# Reading a minibinder interface on a CheW-like domain

The target is a CheW-like domain-containing protein from Nitrospirota. Its site combines a loop running from Q98 to V107, strand residues including L118, R120, L125 and L127, and nearby loop and helical residues.

Target sequence: MDEDTRFLILSLDGDSYALPISRLQEITVPRDIHKDDGLSTLFEGAVEYRGRPIPVLNPKKVLNLAGKPGGVLLVVKGAKGPLGVLADEVREIIESNQKPAPVPAGVMDRGIRVFRGLIRHKGELILLLNEDGLVQ

The starting design, an 84-residue helical minibinder: SEEIRRKYLKAVAELRAKFEKKMARLEKELEEKVEKAMGQSEEKLASVYKKGGQAKGKSIRDYMKKAAQLFFDYIDALEEEARA

The two are predicted to dock like this:
Amino acid sequence: MDEDTRFLILSLDGDSYALPISRLQEITVPRDIHKDDGLSTLFEGAVEYRGRPIPVLNPKKVLNLAGKPGGVLLVVKGAKGPLGVLADEVREIIESNQKPAPVPAGVMDRGIRVFRGLIRHKGELILLLNEDGLVQ
Amino acid sequence: SEEIRRKYLKAVAELRAKFEKKMARLEKELEEKVEKAMGQSEEKLASVYKKGGQAKGKSIRDYMKKAAQLFFDYIDALEEEARA
Repeated sequence: MDEDTRFLILSLDGDSYALPISRLQEITVPRDIHKDDGLSTLFEGAVEYRGRPIPVLNPKKVLNLAGKPGGVLLVVKGAKGPLGVLADEVREIIESNQKPAPVPAGVMDRGIRVFRGLIRHKGELILLLNEDGLVQ
Repeated sequence: SEEIRRKYLKAVAELRAKFEKKMARLEKELEEKVEKAMGQSEEKLASVYKKGGQAKGKSIRDYMKKAAQLFFDYIDALEEEARA
């Protein structure tokens, strides 16, 4: 269902990425991230969210980007419950009623699941993240 | 009315064929880059790359953007044909 027409534009290491607004639960500041030995190295740790610990993913590690973990915490609705995602900045919220470009078969055939497609905004092509594929 | 419909369907088929040909060429270019990078990784830094390392890197993101540009060019052409 191509129900999503609004996207959050965020930055990681100077480049823009997008997430569907429908998956976004909160934008806040990461506070008191505590280490959790049960999480892979892709995570910075866990934070408390509405009385429960949630994992905090560093997408720069998933995407092989450089730099420090982002200073903006995005709480997204993941397949296994809320997931924290660190971004450098939130740039804007956009509306796009054009269907996203699909992930090419060559990328999918290689087992790459971190992207959902690409959107076009003001002549720019922006990678649309797959929040569920970031954590496998 | 049927003639117009037939000309439209033919034009759409030609646009799709052009898009698919361009995508096949782009996919071959990606495959060559991946093969070269994995060969070098095996010799120098094979331990750095599991199956996803090169695929998540800059060259895969560049490939995604090129493919999306081809896709949007194709969609734009289809929309223009529908208005004609």

All structures and binding effects here are computed, not measured. Every replacement is in the binder, and each mutant is built from and compared with the current lead, initially the starting design.

## The second helix and its flanks

What do F72M and D76Y do? F72 lies against target Q98, A101, I119, R120 and L125, while D76 forms a salt bridge with R120.

Result: Predicted affinity falls sharply, and no reliable binding pose emerges. Losing a broad ring and a charge pair together probably loosens this end of the helix.

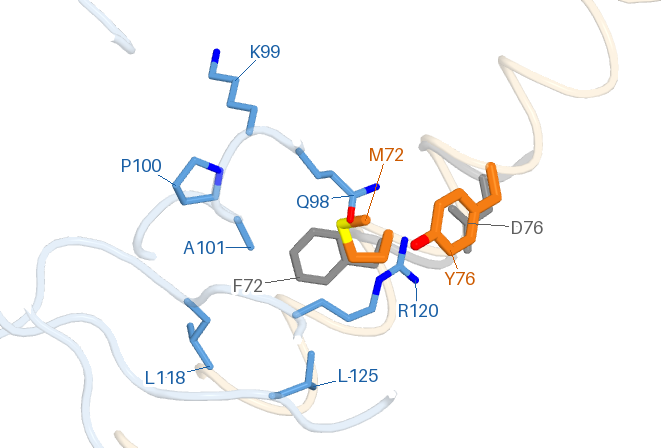
F72M and D76Y, overlaid on the lead's pose near target Q98, A101 and R120, with old side chains gray, new ones orange and target residues blue. The close-ups each come from a single predicted structure, whose polar contacts are dashed; some don't hold up in repeat predictions, and the text doesn't count them.

How do L30M and A68V fare? L30, in the first helix, grazes target R110; A68, in the second, sits against target L118.

Result: The mutant badly underperforms in silico, its placement uncertain. Branched valine may crowd a spot sized for alanine, though L30M could contribute.

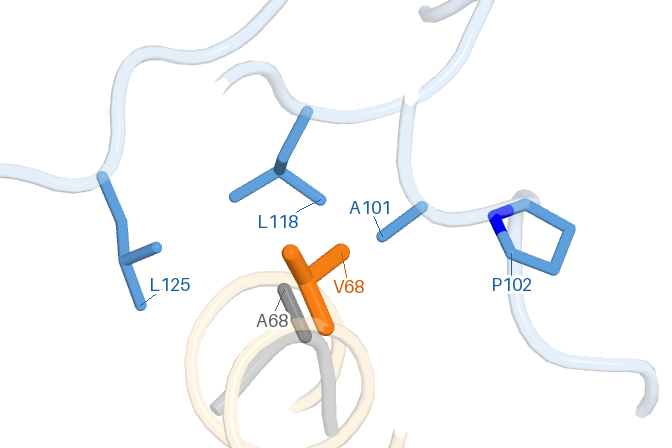
A68V, overlaid on the lead's pose near target A101, L118 and L125.

What follows from G53V with M64D? G53 makes a backbone hydrogen bond to target N64, and binder M64 nestles among target V103, P104, V107, F115, L118 and L127.

Result: The modelled interaction gets much weaker, without a dependable pose. Burying aspartate among hydrocarbons is probably costly, and valine may restrict the backbone.

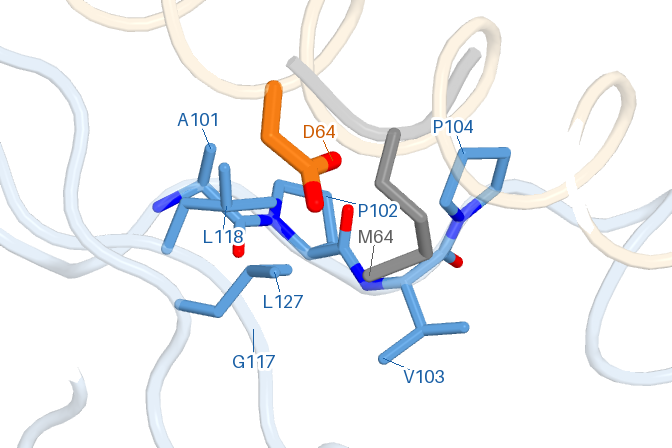
M64D, overlaid on the lead's pose near target V103, P104 and L118.

What about F71M with F72L? F71 covers target A101 and P102, beside F72's patch around R120.

Result: Predicted affinity decreases steeply, leaving the pose unresolved. Both replacements are hydrophobic, suggesting that ring shape or size matters here.

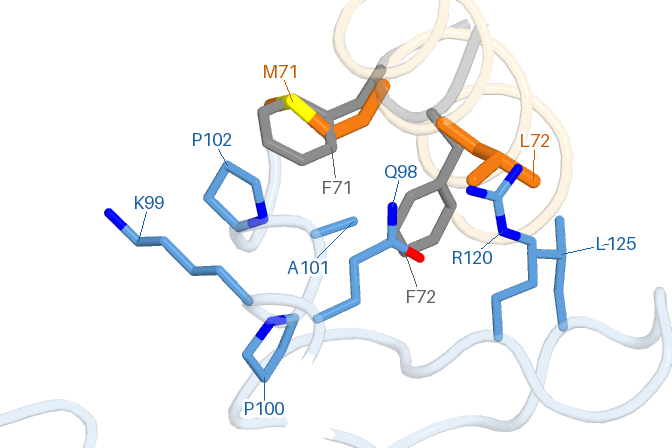
F71M and F72L, overlaid on the lead's pose near target A101, P102 and R120.

And A55K with F72L? A55 has no steady target contact, whereas F72 reaches from target Q98 to L125.

Result: This mutant also underperforms heavily in silico and finds no convincing pose. F72L is the likelier cause, since it alters a contact, but it is never tested alone.

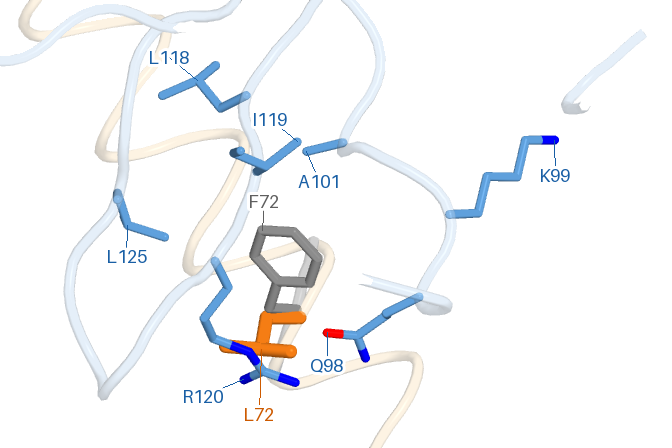
F72L, overlaid on the lead's pose near target Q98, R120 and L125.

## Facing the target's V107 region

What happens with E27Q and I60K? E27, in the first helix, brushes target G106; I60, in the second, meets target V107 and I112.

Result: Predicted affinity falls a long way, and the pose is doubtful. Lysine's charge plausibly suits these nonpolar neighbors poorly.

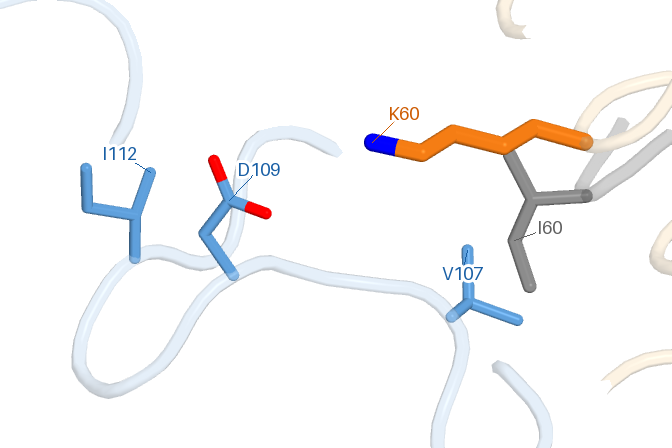
I60K beside target V107, D109 and I112.

How do R61H and M64E compare? R61 hydrogen-bonds to the backbone of target L63 and touches F115 and L127; M64 occupies the adjoining hydrophobic patch.

Result: The modelled interaction gets far weaker, with no trustworthy arrangement. Histidine may lack arginine's reach, while glutamate, like aspartate, would bury a charge.

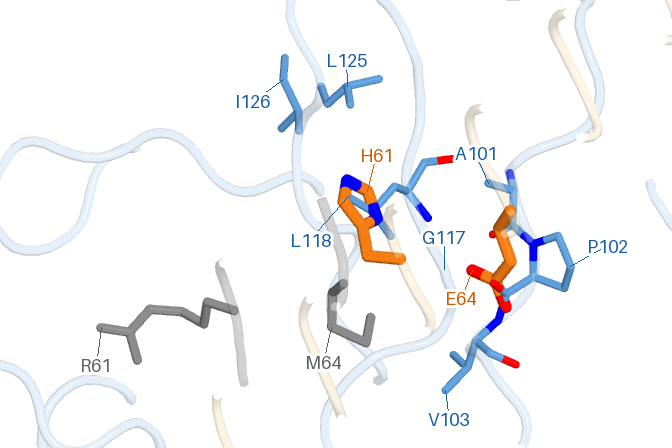
R61H and M64E, overlaid on the lead's pose near target V103, L118 and L125.

What is the effect of K56Y and Y63R? K56 makes no lasting target contact, while Y63 rests on target P104 and V107.

Result: Predicted affinity decreases greatly, and no clear pose is found. Aromatic rings stack well on proline, and flexible, charged arginine may be a poor substitute.

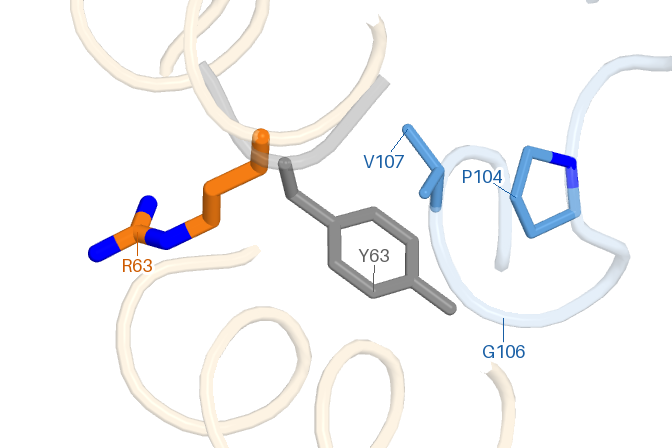
Y63R beside target P104, G106 and V107.

Where do L30G and I60E lead? L30 lightly touches target R110, and I60 contacts target V107 and I112.

Result: The mutant underperforms in silico, less drastically than earlier ones, though its pose is also uncertain. Neither charge seems welcome at position 60, and glycine may destabilize the first helix.

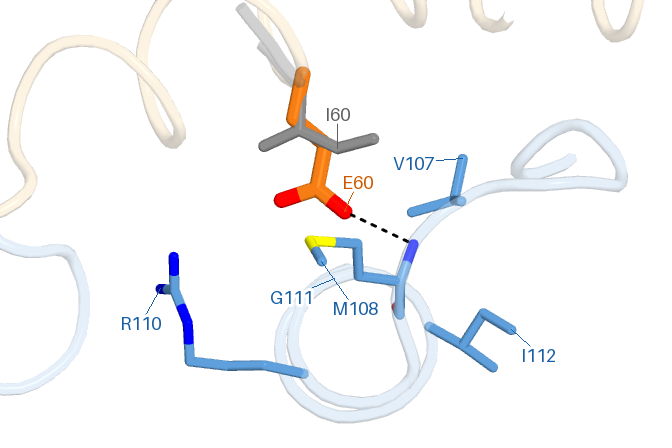
I60E beside target V107, R110 and I112.

## Across the target's strands

What do F72K and D76V change? Both original residues engage target R120, F72 by packing and D76 by charge.

Result: Predicted affinity falls steeply, without a credible pose. Valine cannot make the salt bridge, and lysine probably repels the arginine.

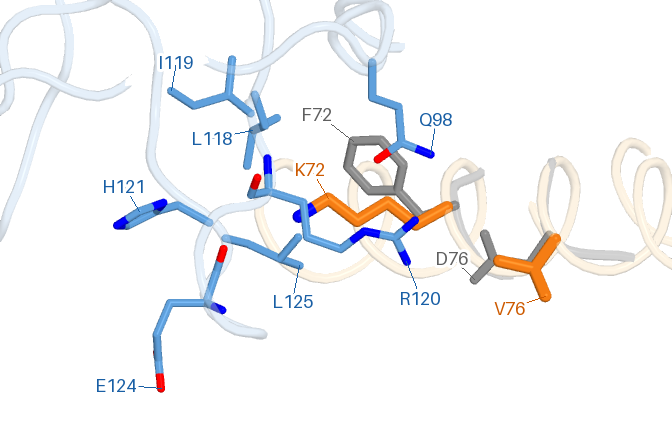
F72K and D76V, overlaid on the lead's pose near target Q98, R120 and L125.

How do E31Q and K65Y perform? E31, in the first helix, skims target R110; K65, in the second, lies across target L118 and L125.

Result: Predicted affinity rises, and this mutant becomes the current lead, carrying both replacements forward. Q31 hydrogen-bonds to R110, and Y65 extends the leucine contacts to L127, although binder R61 loses touch with target F115. A ring probably covers these leucines better than lysine does, but either replacement could be responsible.

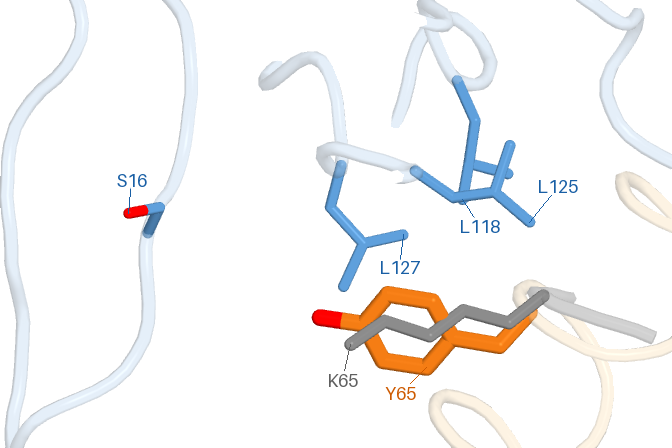
K65Y beside target S16, L118, L125 and L127.

## Along the target's long loop

What comes of I60W and F72M? In the current lead, I60 touches target I112, and F72 retains its patch around A101 and R120.

Result: The modelled interaction gets much weaker, and the binder's placement is unclear. Methionine again removes the ring at 72, while tryptophan may be too bulky at 60.

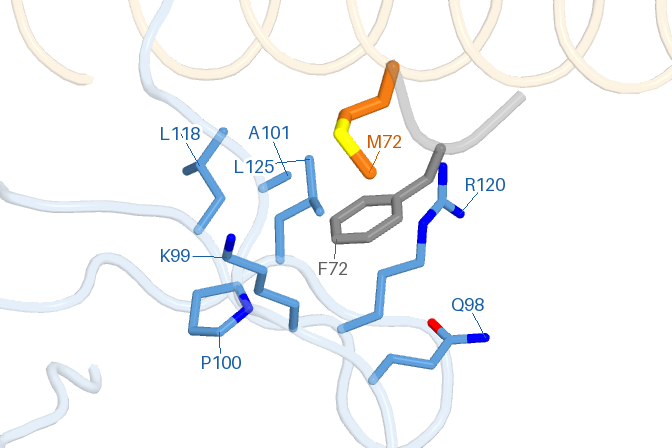
F72M beside target Q98, A101, R120 and L125.

What about E27D and M64Q? E27 grazes target G106 and R110; M64 now contacts target P104, V107, F115, G117, L118 and L127.

Result: Predicted affinity decreases sharply, with no reliable pose. Glutamine is uncharged and roughly methionine's size, so polarity itself may be the problem at 64.

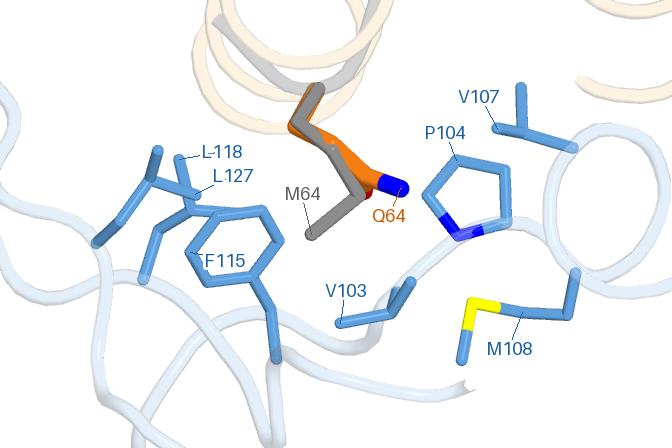
M64Q beside target P104, F115, L118 and L127.

How do F71Y and F72I fare? F71 lies over target A101 and P102, and F72 bridges the target's loop and strands.

Result: The mutant underperforms by a wide margin in silico, its pose unsettled. Position 71 stays aromatic, which points toward the lost ring at 72, though the added hydroxyl may also matter.

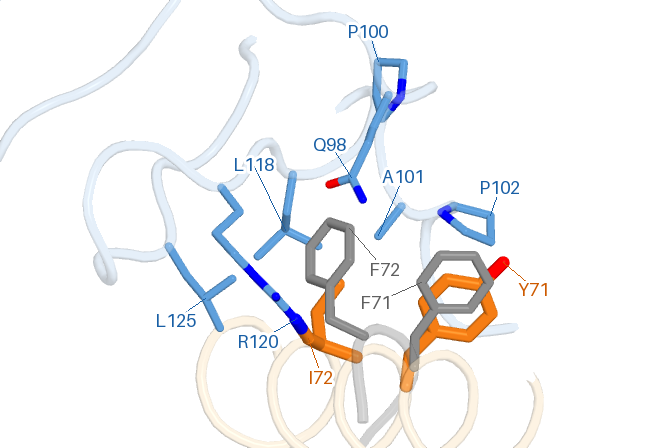
F71Y and F72I beside target A101, P102, R120 and L125.

## Contacts from both helices

What happens with Q31M and Y65Q? Q31 hydrogen-bonds to target R110, and Y65 spans target L118, L125 and L127.

Result: Predicted affinity falls. M31 touches R110 without the hydrogen bond, and Q65 keeps only L118. Binder L30 also loses target R110, and binder G53 its bond to target N64. Reduced leucine coverage is a plausible cause, though the same two positions again change together.

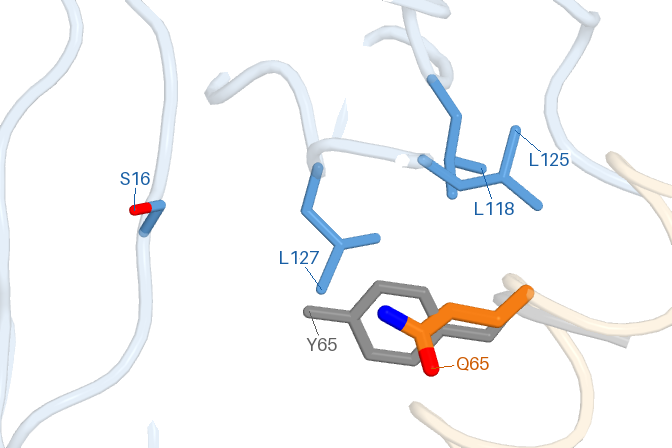
Y65Q beside target S16, L118, L125 and L127.

What follows from Y63F with F71L? Y63 meets target P104, G106 and V107, while F71 covers target A101 and P102.

Result: The modelled interaction gets far weaker, and no dependable pose remains. The missing hydroxyl at 63, the missing ring at 71, or both could explain it.

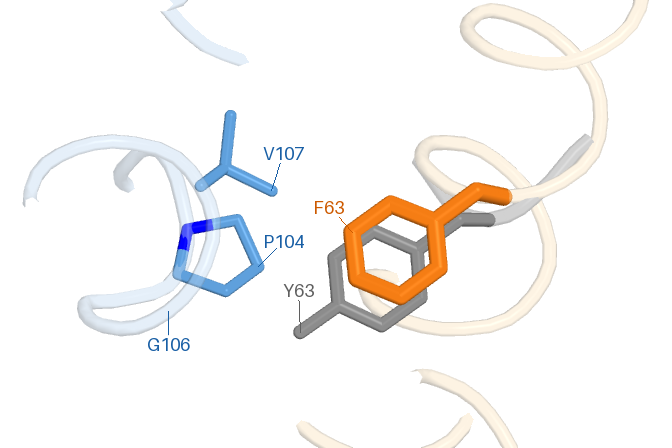
Y63F beside target P104, G106 and V107.

What do M64L and I75Q do? M64 sits in the hydrophobic patch around target F115 and L118; I75, further along the helix, just reaches target Q98.

Result: Predicted affinity increases greatly, and this mutant becomes the current lead. L64 keeps target P104, F115, L118 and L127, gains V103 and loses V107 and G117, while Q75 still only brushes Q98. Leucine may fill the patch with less flexibility than methionine, though its contribution is not isolated.

The first helix's contacts change too. Binder R16 meets target A105, and binder F19 and E20 engage target R110, the latter through a salt bridge. Binder L30 and Q31 lose R110, and G53 loses its bond to target N64.

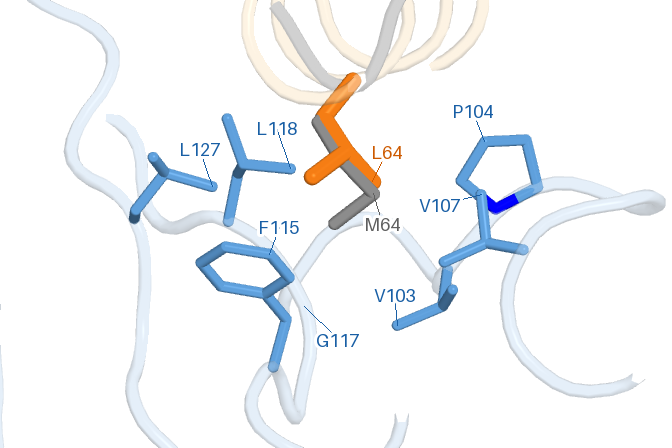
M64L beside target V103, P104, F115, L118 and L127.

How do E42K and F71W compare? E42 has no steady target contact, and F71 rests on target A101 and P102.

Result: Predicted affinity is essentially unchanged, so the current lead stays. K42 makes no steady contact, and W71 covers the same residues, suggesting room for a larger ring. Binder L64 trades target V103 for V107, and binder Y63 loses a hydrogen bond to the backbone of target A105.

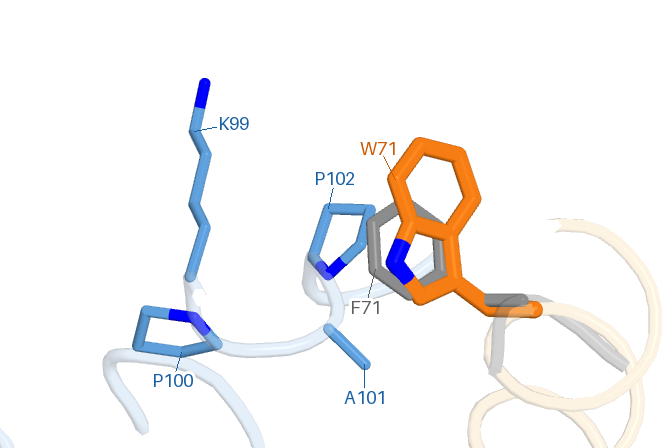
F71W beside target K99, P100, A101 and P102.

## What this target wants

The best design carries E31Q, M64L, K65Y and I75Q. It far outperforms the start in silico, with a confidently predicted interface.

Final sequence: SEEIRRKYLKAVAELRAKFEKKMARLEKELQEKVEKAMGQSEEKLASVYKKGGQAKGKSIRDYLYKAAQLFFDYQDALEEEARA

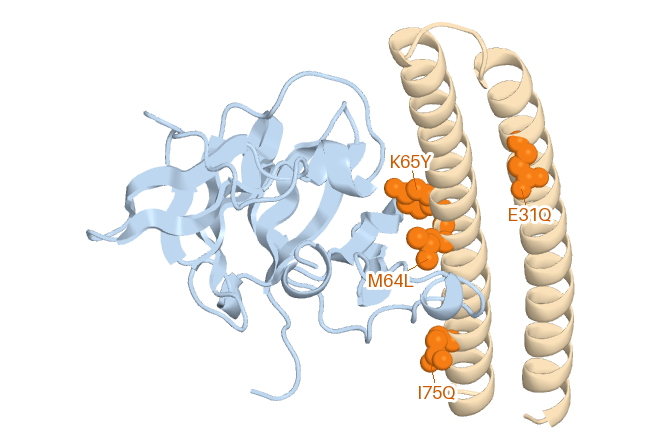
The final complex, with the target pale blue, the binder pale orange and side chains that differ from the start as orange spheres.

Because replacements come in pairs, preferences at individual positions are inferences. The predictions favor a largely hydrophobic face on the binder's second helix. At its center, leucine at 64 meets target V103, P104, F115, L118 and L127, with tyrosine at 65 covering the strand leucines. Isoleucine at 60 and small alanines at 67 and 68 complete that face. Rings line the target's long loop: tyrosine at 63, phenylalanine or tryptophan at 71, and phenylalanine at 72.

Around the edges, the favored design pairs binder D76 with target R120 and binder E20 with target R110, while binder R61 hydrogen-bonds to the backbone of target L63.

The predictions argue against polar or charged side chains at 64, charge at 60 or 63, and extra bulk at 60 or 68. Most consistently, they disfavor giving up F72: every mutant that replaces it has much lower predicted affinity.